The target is a SWIM zinc finger family protein from Lactiplantibacillus plantarum.

Target sequence: MDWEDYFPTAIAERGYDYYLQGYVTDLKRTKTQITAMVTGTQDYGVVIDLANGDFHGGACECPYANSHPYCKHMAAVLCQATAADKPASPGLFECGVGP

Starting nanobody, numbered sequentially along the chain: QVQLQESGGGLVQAGGSLRLSCAASGTTFIPFYDGWYRQAPGKERELVAGIFSYGRAYYADSVKSRFTISRDNAKNTVYLQMNSLKPEDTAVYYCAAIYRDYDFEDYWGQGTQVTVSS

A model of the two together, with the target as the first chain:
Amino acid sequence: MDWEDYFPTAIAERGYDYYLQGYVTDLKRTKTQITAMVTGTQDYGVVIDLANGDFHGGACECPYANSHPYCKHMAAVLCQATAADKPASPGLFECGVGP
Amino acid sequence: QVQLQESGGGLVQAGGSLRLSCAASGTTFIPFYDGWYRQAPGKERELVAGIFSYGRAYYADSVKSRFTISRDNAKNTVYLQMNSLKPEDTAVYYCAAIYRDYDFEDYWGQGTQVTVSS
């Protein structure tokens, strides 16, 4: 699943950092959705919507999501959800998206 | 087993209002998340509005300020108040719920048709 093109680079990078720090918990993937909790100022719920197994938006409890479609918490969840599908090659920024 | 049933759809003129309801049965738990989604013919299903268990609401840009999601925990029912309706809001509307108590399994209703005539 390719998702990084939907996110501003800085947001995706902050999300990757959150994923590396282990801030994503309770991750569950179904046919239609991915859910997780992400540590921030407080714990935030994240729901990622899937269409035919591909990223199709989502929602987050964080204040940033009130005015922006994509946040670092969603990016962190996507990093963790895709890491097992295609292990990252060595590099600065690789969240389960292959080379 | 959890069952979701949408109601309140129908035919309405542009500029009008509708209130959709989604009643959950088969559980006493309050969901982690409720979402309203819609699908127009030939399009993929899209998020319209979501509400988390602590009451934080999320809205798609296309419906922001016109639609309001709310939840009545005593009735185990989530609502979508749709104001200032436009023909492009015409779709089948689905509710979804995700329950932490059921290992974050998602449940979906069968949908209710909303048709907005010009």
């Amino acid at each position: 699943m390719d998702w990084e093109d939907y996110f501003p680079t800085a947001i995706a990078e902050r999300g990757y950092d959150y994923y590396l720090q282990g801030y994503v918990t309770d991750l569950k993937r179904t046919k239609t959705q991915i859910t997780a909790m992400v540590t921030g100022t407080q714990d935030y719920g994240v729901v990622i919507d899937l269409a035919n197994g591909d990223f199709h938006g989502g929602a987050c409890e964080c204040p940033y999501a009130n005015s922006h479609p994509y946040c670092k918490h969603m990016a962190a969840v996507l990093c963790q959800a895709t890491a097992a599908d295609k292990p990252a090659s060595p590099g600065l920024f690789e969240c389960g998206v292959g080379p | 087993q959890v069952q979701l049933q949408e109601s309140g759809g129908g035919l309405v003129q542009a500029g009008g209002s509708l209130r959709l309801s989604c009643a959950a049965s088969g559980t006493t738990f309050i969901p982690f998340y409720d979402g309203w989604y819609r699908q127009a013919p030939g399009k993929e299903r899209e998020l319209v509005a979501g509400i988390f268990s602590y009451g934080r609401a999320y809205y798609a840009d296309s419906v922001k300020s016109r639609f309001t999601i709310s939840r009545d925990n005593a009735k185990n029912t989530v609502y979508l108040q749709m104001n200032s309706l436009k023909p492009e809001d015409t779709a089948v509307y689905y509710c979804a719920a995700i329950y932490r108590d059921y290992d974050f399994e998602d449940y979906w209703g069968q949908g209710t048709q909303v048709t907005v005539s010009s």

Every structure and outcome here is a computed prediction, and none has been measured in the lab.

## Mutant 1: positions 104 and 106

With F104D and D106T in the binder's CDR3, the predicted complex is far more stable than the starting one. Phe104 lay against target Asp26 and Lys28; Asp104 forms a salt bridge with that lysine, while binder Glu105 loses its own. Thr106 keeps the aspartate's hydrogen bonds to target Thr30 and Thr32 and adds one to Gln33. Either substitution could account for the gain, and both are carried forward.

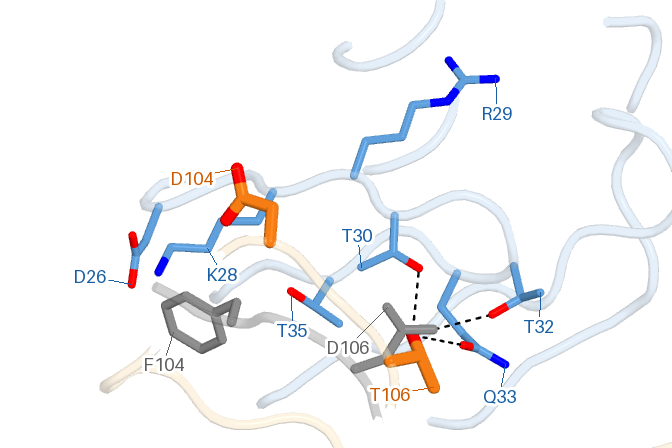
D106T and F104D near target Lys28, Thr30, Thr32 and Gln33, with old side chains gray, new ones orange and target residues blue. Here and below, any dashes link polar atoms that lie close in one sampled model; a bond that most other predictions lack is treated as absent in the text.

## Mutant 2: positions 33, 58 and 98

Y33R, Y58W and I98Y, one in each CDR, are predicted to bind much more loosely than the best design so far. Binder Tyr33 rested on target Val47, Tyr58 on Gly58, Ala59 and Ala65, and Ile98 on Gln33 and Thr35. The mutant has no reliable pose. A charge beside the valine may be costly, but the three effects cannot be separated.

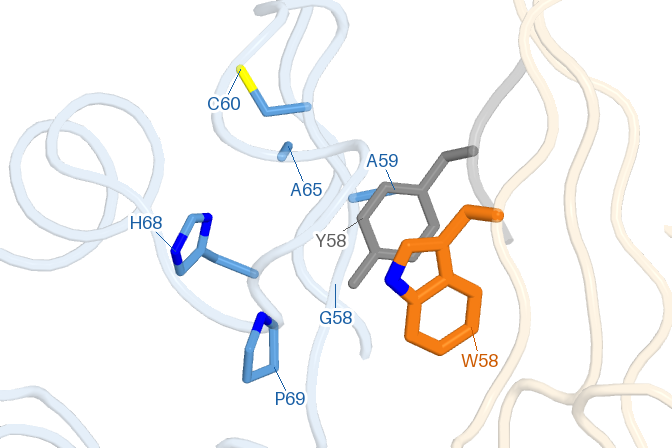
Y58W beside target Gly58, Ala59, Ala65 and Pro69.

## Mutant 3: position 52

F52W in CDR2 weakens predicted binding. Binder Phe52 spans two target strands, covering Gly45 to Val47 and Ala59 to Glu61. Tryptophan keeps most of this but loses both Val46 and Val47, which suggests that the larger ring fits the patch less well. Phenylalanine stays.

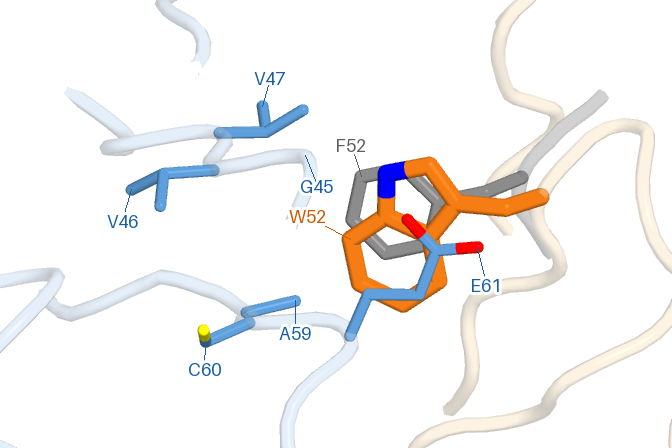
F52W over target Gly45, Val46, Val47, Ala59, Cys60 and Glu61.

## Mutant 4: position 56

Carrying R56T in CDR2, the modelled complex appears more stable. Arginine hydrogen-bonded to target Asn66 and the backbone of Glu61; threonine lies against Glu61 and hydrogen-bonds to it alone. In CDR3, binder Arg100 now settles against target Asp26. These contacts do not clearly explain the gain, but this becomes the best design so far.

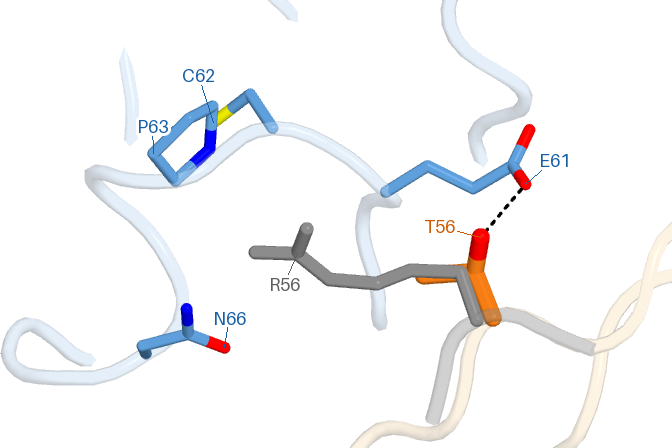
R56T near target Glu61 and Asn66.

## Mutant 5: positions 52 and 103

For F52N in CDR2 with D103R in CDR3, the prediction is much looser binding. The nanobody docks differently, and Asn52 retains only target Ala59 from the broad phenylalanine footprint. Position 103 merely grazes the target, at Lys28 before and Asp26 after. Losing the hydrophobic ring is the likelier cause, though it is not isolated here.

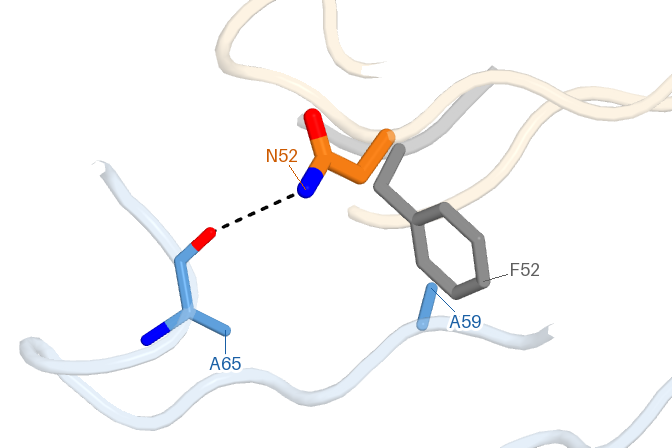
F52N near target Ala59 and Ala65, with the old binder laid onto the new pose.

## Mutant 6: positions 100, 105 and 106

Three CDR3 substitutions, R100T, E105S and T106N, reduce predicted affinity. Arg100 made a salt bridge to target Asp26 and backbone hydrogen bonds with Asp26 and Lys28, whereas threonine only brushes Lys28. Position 105 had little contact to lose, and Asn106 preserves the hydrogen bonds to target Thr30, Thr32 and Gln33. That makes the missing arginine the main suspect.

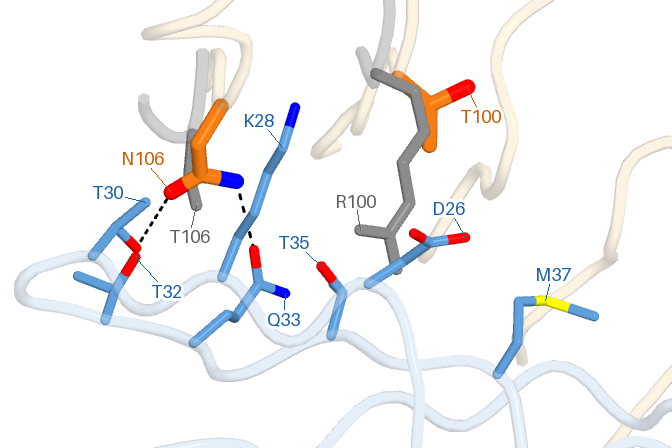
T106N and R100T near target Asp26, Lys28, Thr30, Thr32 and Gln33.

## Mutant 7: positions 32, 52 and 98

With F32Y, F52Y and I98R, one per CDR, the computed complex is far less stable. No dependable pose emerges. Binder Phe32 covered target Thr35, Met37 and Gly45, next to the Phe52 patch, and Ile98 lay on Gln33 and Thr35. All three replacements add polarity to packed surfaces, where it may be hard to satisfy.

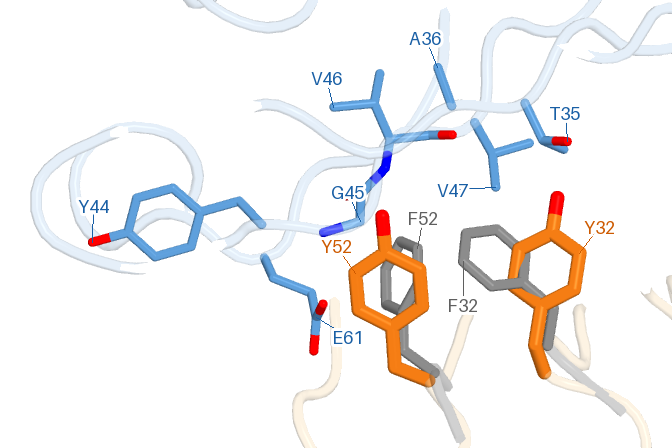
F52Y and F32Y near target Thr35, Gly45, Val47 and Glu61, with the mutant laid onto the earlier pose.

## Mutant 8: position 104

D104Q in CDR3 probably loosens binding, according to the prediction. Glutamine trades the salt bridge with target Lys28 for packing against it and hydrogen bonds to Thr35 and the Asp26 backbone. Binder Asp103 takes over the salt bridge, but Arg100 loses some of its hold on target Asp26, and Thr106 its bond to Thr30. The longer side chain may unsettle the surrounding loop.

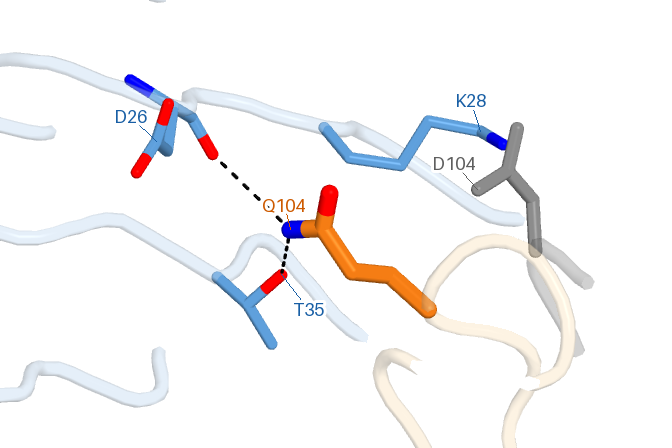
D104Q near target Asp26, Lys28 and Thr35, with the old binder laid onto the new pose.

## Mutant 9: positions 99 and 100

Y99E and R100Y in CDR3 sharply weaken predicted binding. The placement of the nanobody becomes uncertain. Tyr99 hardly reached target Lys28, but Arg100 paired with Asp26. Removing that positive charge while adding a negative one nearby plausibly suits the aspartate poorly.

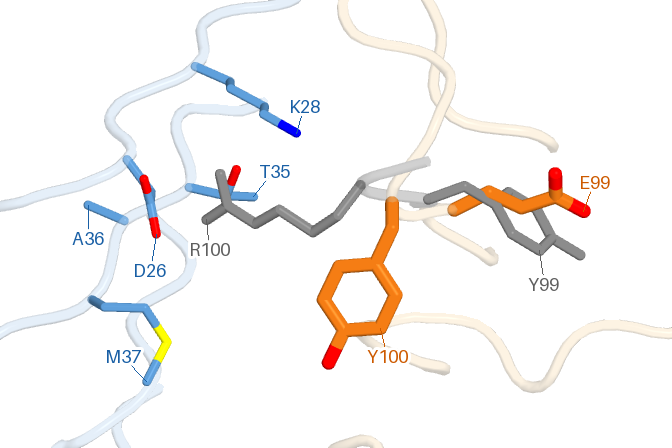
R100Y and Y99E near target Asp26, Lys28 and Thr35.

## Mutant 10: positions 56, 98 and 106

Carrying T56I in CDR2 with I98Q and T106Y in CDR3, the modelled complex appears much less stable. Without a trustworthy pose, only the old contacts offer clues. Binder Thr56 bonded to target Glu61, Ile98 lay on Gln33 and Thr35, and Thr106 bonded to Thr30, Thr32 and Gln33. Tyrosine may be too bulky for that last polar cluster, though any of the three could contribute.

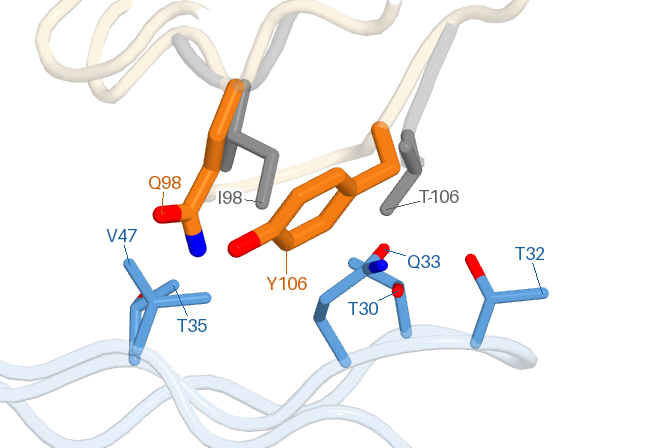
T106Y and I98Q near target Thr30, Thr32, Gln33 and Thr35, with the mutant laid onto the earlier pose.

## Mutant 11: position 33

For Y33M in CDR1, looser binding is expected. Methionine touches target Val47 just as tyrosine did, and binder Phe32 and Ile98 now reach it too. However, Phe52 loses target Val46, and Thr106 loses its bonds to Thr30 and Thr32. A rigid ring may seat the nanobody better than a flexible chain.

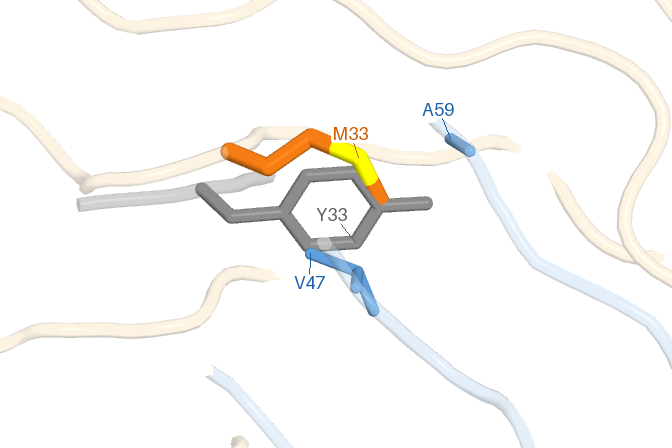
Y33M beside target Val47 and Ala59.

## Mutant 12: positions 56, 104 and 106

T56Y in CDR2, with D104S and T106N in CDR3, greatly lowers predicted affinity. Tyr56 adds hydrogen bonds to target Asn66 and the Cys62 backbone, and Asn106 keeps the threonine's partners. Ser104 abandons target Lys28 and only skims Thr30, while binder Phe52 loses Val46. Those losses may outweigh the extra bonds.

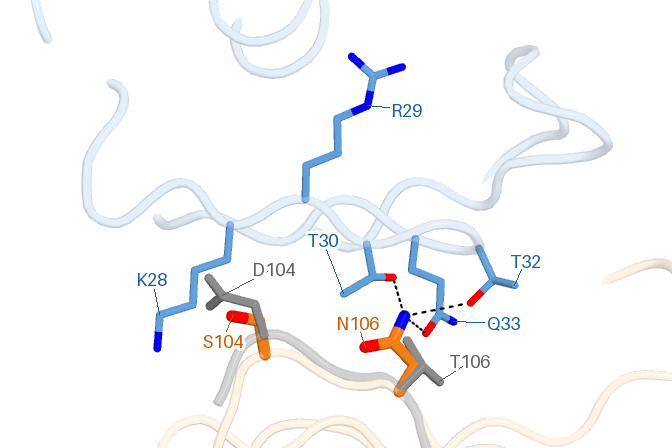
T106N and D104S near target Lys28, Thr30, Thr32 and Gln33.

## Mutant 13: positions 33, 58 and 104

With Y33W, Y58W and D104P, one in each CDR, the predicted complex is more stable than the best design so far. Trp33 extends from target Val47 onto Ala59. Trp58 also rests on Ala59, giving up Ala65, and Pro104 packs against target Lys28 in place of the salt bridge, which is evidently dispensable. The broader rings may cover the strands better, and proline may stiffen CDR3, but none can be credited alone. All three are kept.

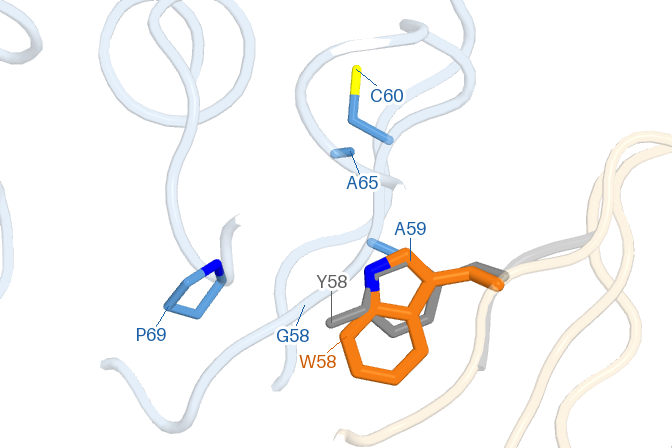
Y58W beside target Gly58, Ala59, Cys60 and Ala65.

## Mutant 14: positions 32, 33 and 52

F32L and W33Y in CDR1, with F52L in CDR2, are predicted to bind far more loosely. No convincing pose remains. The original rings together covered target Met37, Gly45 to Val47, and Ala59 to Glu61. Each replacement is smaller, so hydrophobic character alone is probably not enough to cover this surface.

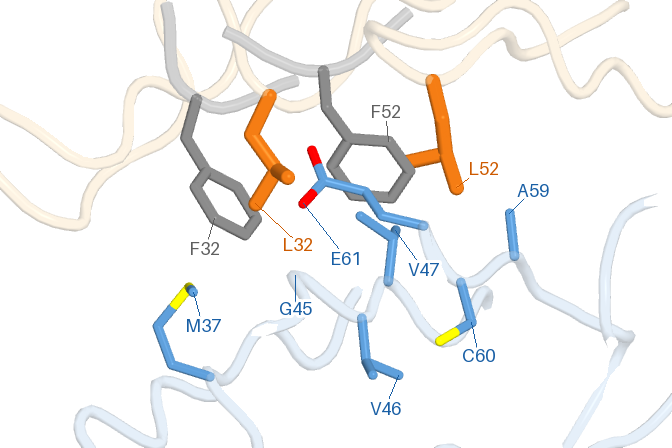
F52L and F32L near target Met37, Gly45, Val47 and Ala59.

## Mutant 15: positions 56, 58 and 104

T56I and W58Y in CDR2, with P104F in CDR3, strongly weaken computed binding. Ile56 stays against target Glu61 without a hydrogen bond, and Tyr58 still meets Ala59. Phe104 makes only glancing contacts where proline sat on target Lys28. Binder Phe32, Phe52 and Ile98 each lose a contact, hinting at poorer seating that new salt bridges from Asp103 and Glu105 to Lys28 do not offset.

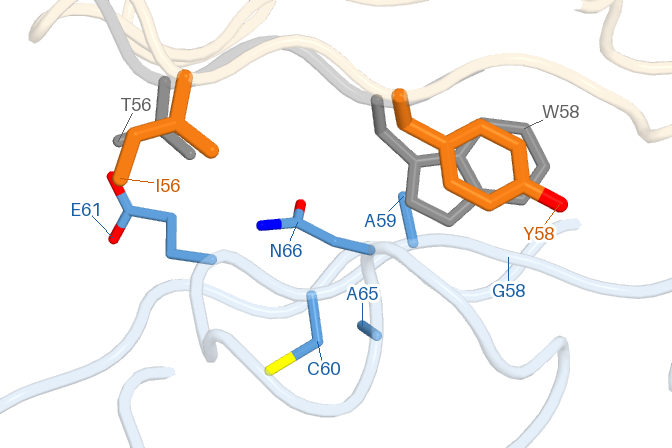
W58Y and T56I near target Ala59, Glu61 and Asn66.

## Mutant 16: position 56

Carrying T56Q in CDR2, the modelled complex appears about as stable as the best design so far. Glutamine still lies against target Glu61 but drops the hydrogen bond, so that bond seems to matter little. Threonine is retained.

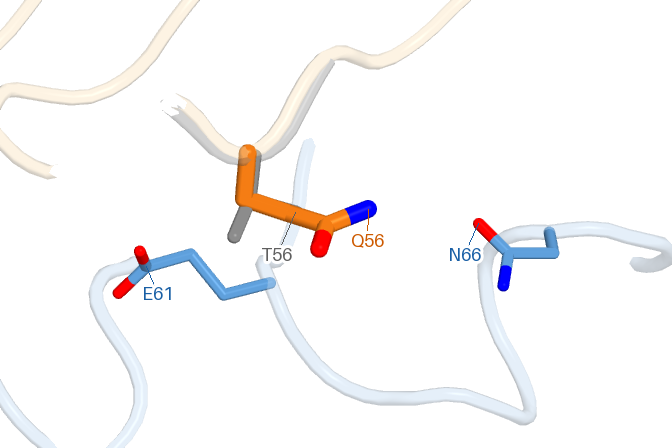
T56Q near target Glu61 and Asn66.

## Mutant 17: positions 52 and 56

For F52V and T56K in CDR2, the prediction is much looser binding. The pose is again unresolved. Valine is probably too short to span the two target strands as Phe52 did. Lysine could in principle pair with target Glu61, the threonine's partner, but its own effect is not isolated.

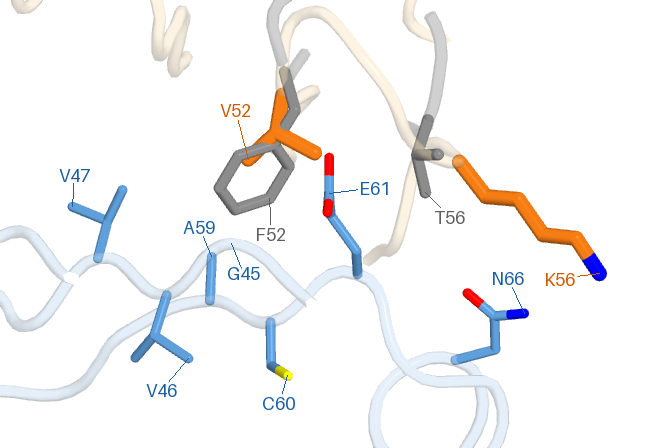
F52V and T56K near target Gly45, Val47, Ala59 and Glu61.

## What the predictions favor

The best design overall is mutant 13, which differs from the start by Y33W, R56T, Y58W, F104P and D106T. It has a confidently modelled interface and far better predicted binding than the starting nanobody.

Final sequence: QVQLQESGGGLVQAGGSLRLSCAASGTTFIPFWDGWYRQAPGKERELVAGIFSYGTAWYADSVKSRFTISRDNAKNTVYLQMNSLKPEDTAVYYCAAIYRDYDPETYWGQGTQVTVSS

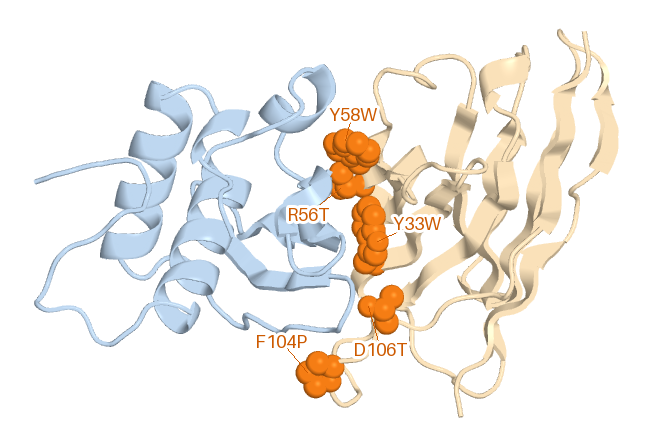
The final complex, with the target pale blue, the binder pale orange and side chains that differ from the start as orange spheres.

The predictions favor aromatic cover over the target's strands. Binder Phe52 lies across Gly45 to Val47 and Ala59 to Glu61, flanked by Phe32 on Met37 and by Trp33 and Trp58 around Ala59. Every mutant replacing Phe52 fares worse, as does every one replacing Ile98, although the isoleucine never changes alone.

Along the target's polar edge, they favor binder Arg100 opposite Asp26, a compact proline or aspartate at 104 against Lys28, and Thr106 bonding to Thr30, Thr32 and Gln33. Beside target Glu61, a neutral polar threonine or glutamine suits position 56. The unchanged framework adds hydrogen bonds from Tyr37, Arg45, Lys64 and Trp108 to target Asp49, His56, Asn66 and Thr32, respectively.

The changes to avoid are resizing Phe52, putting polar or charged groups into the aromatic patch, removing Arg100, and lengthening the side chain at 104 for extra hydrogen bonds at its neighbors' expense.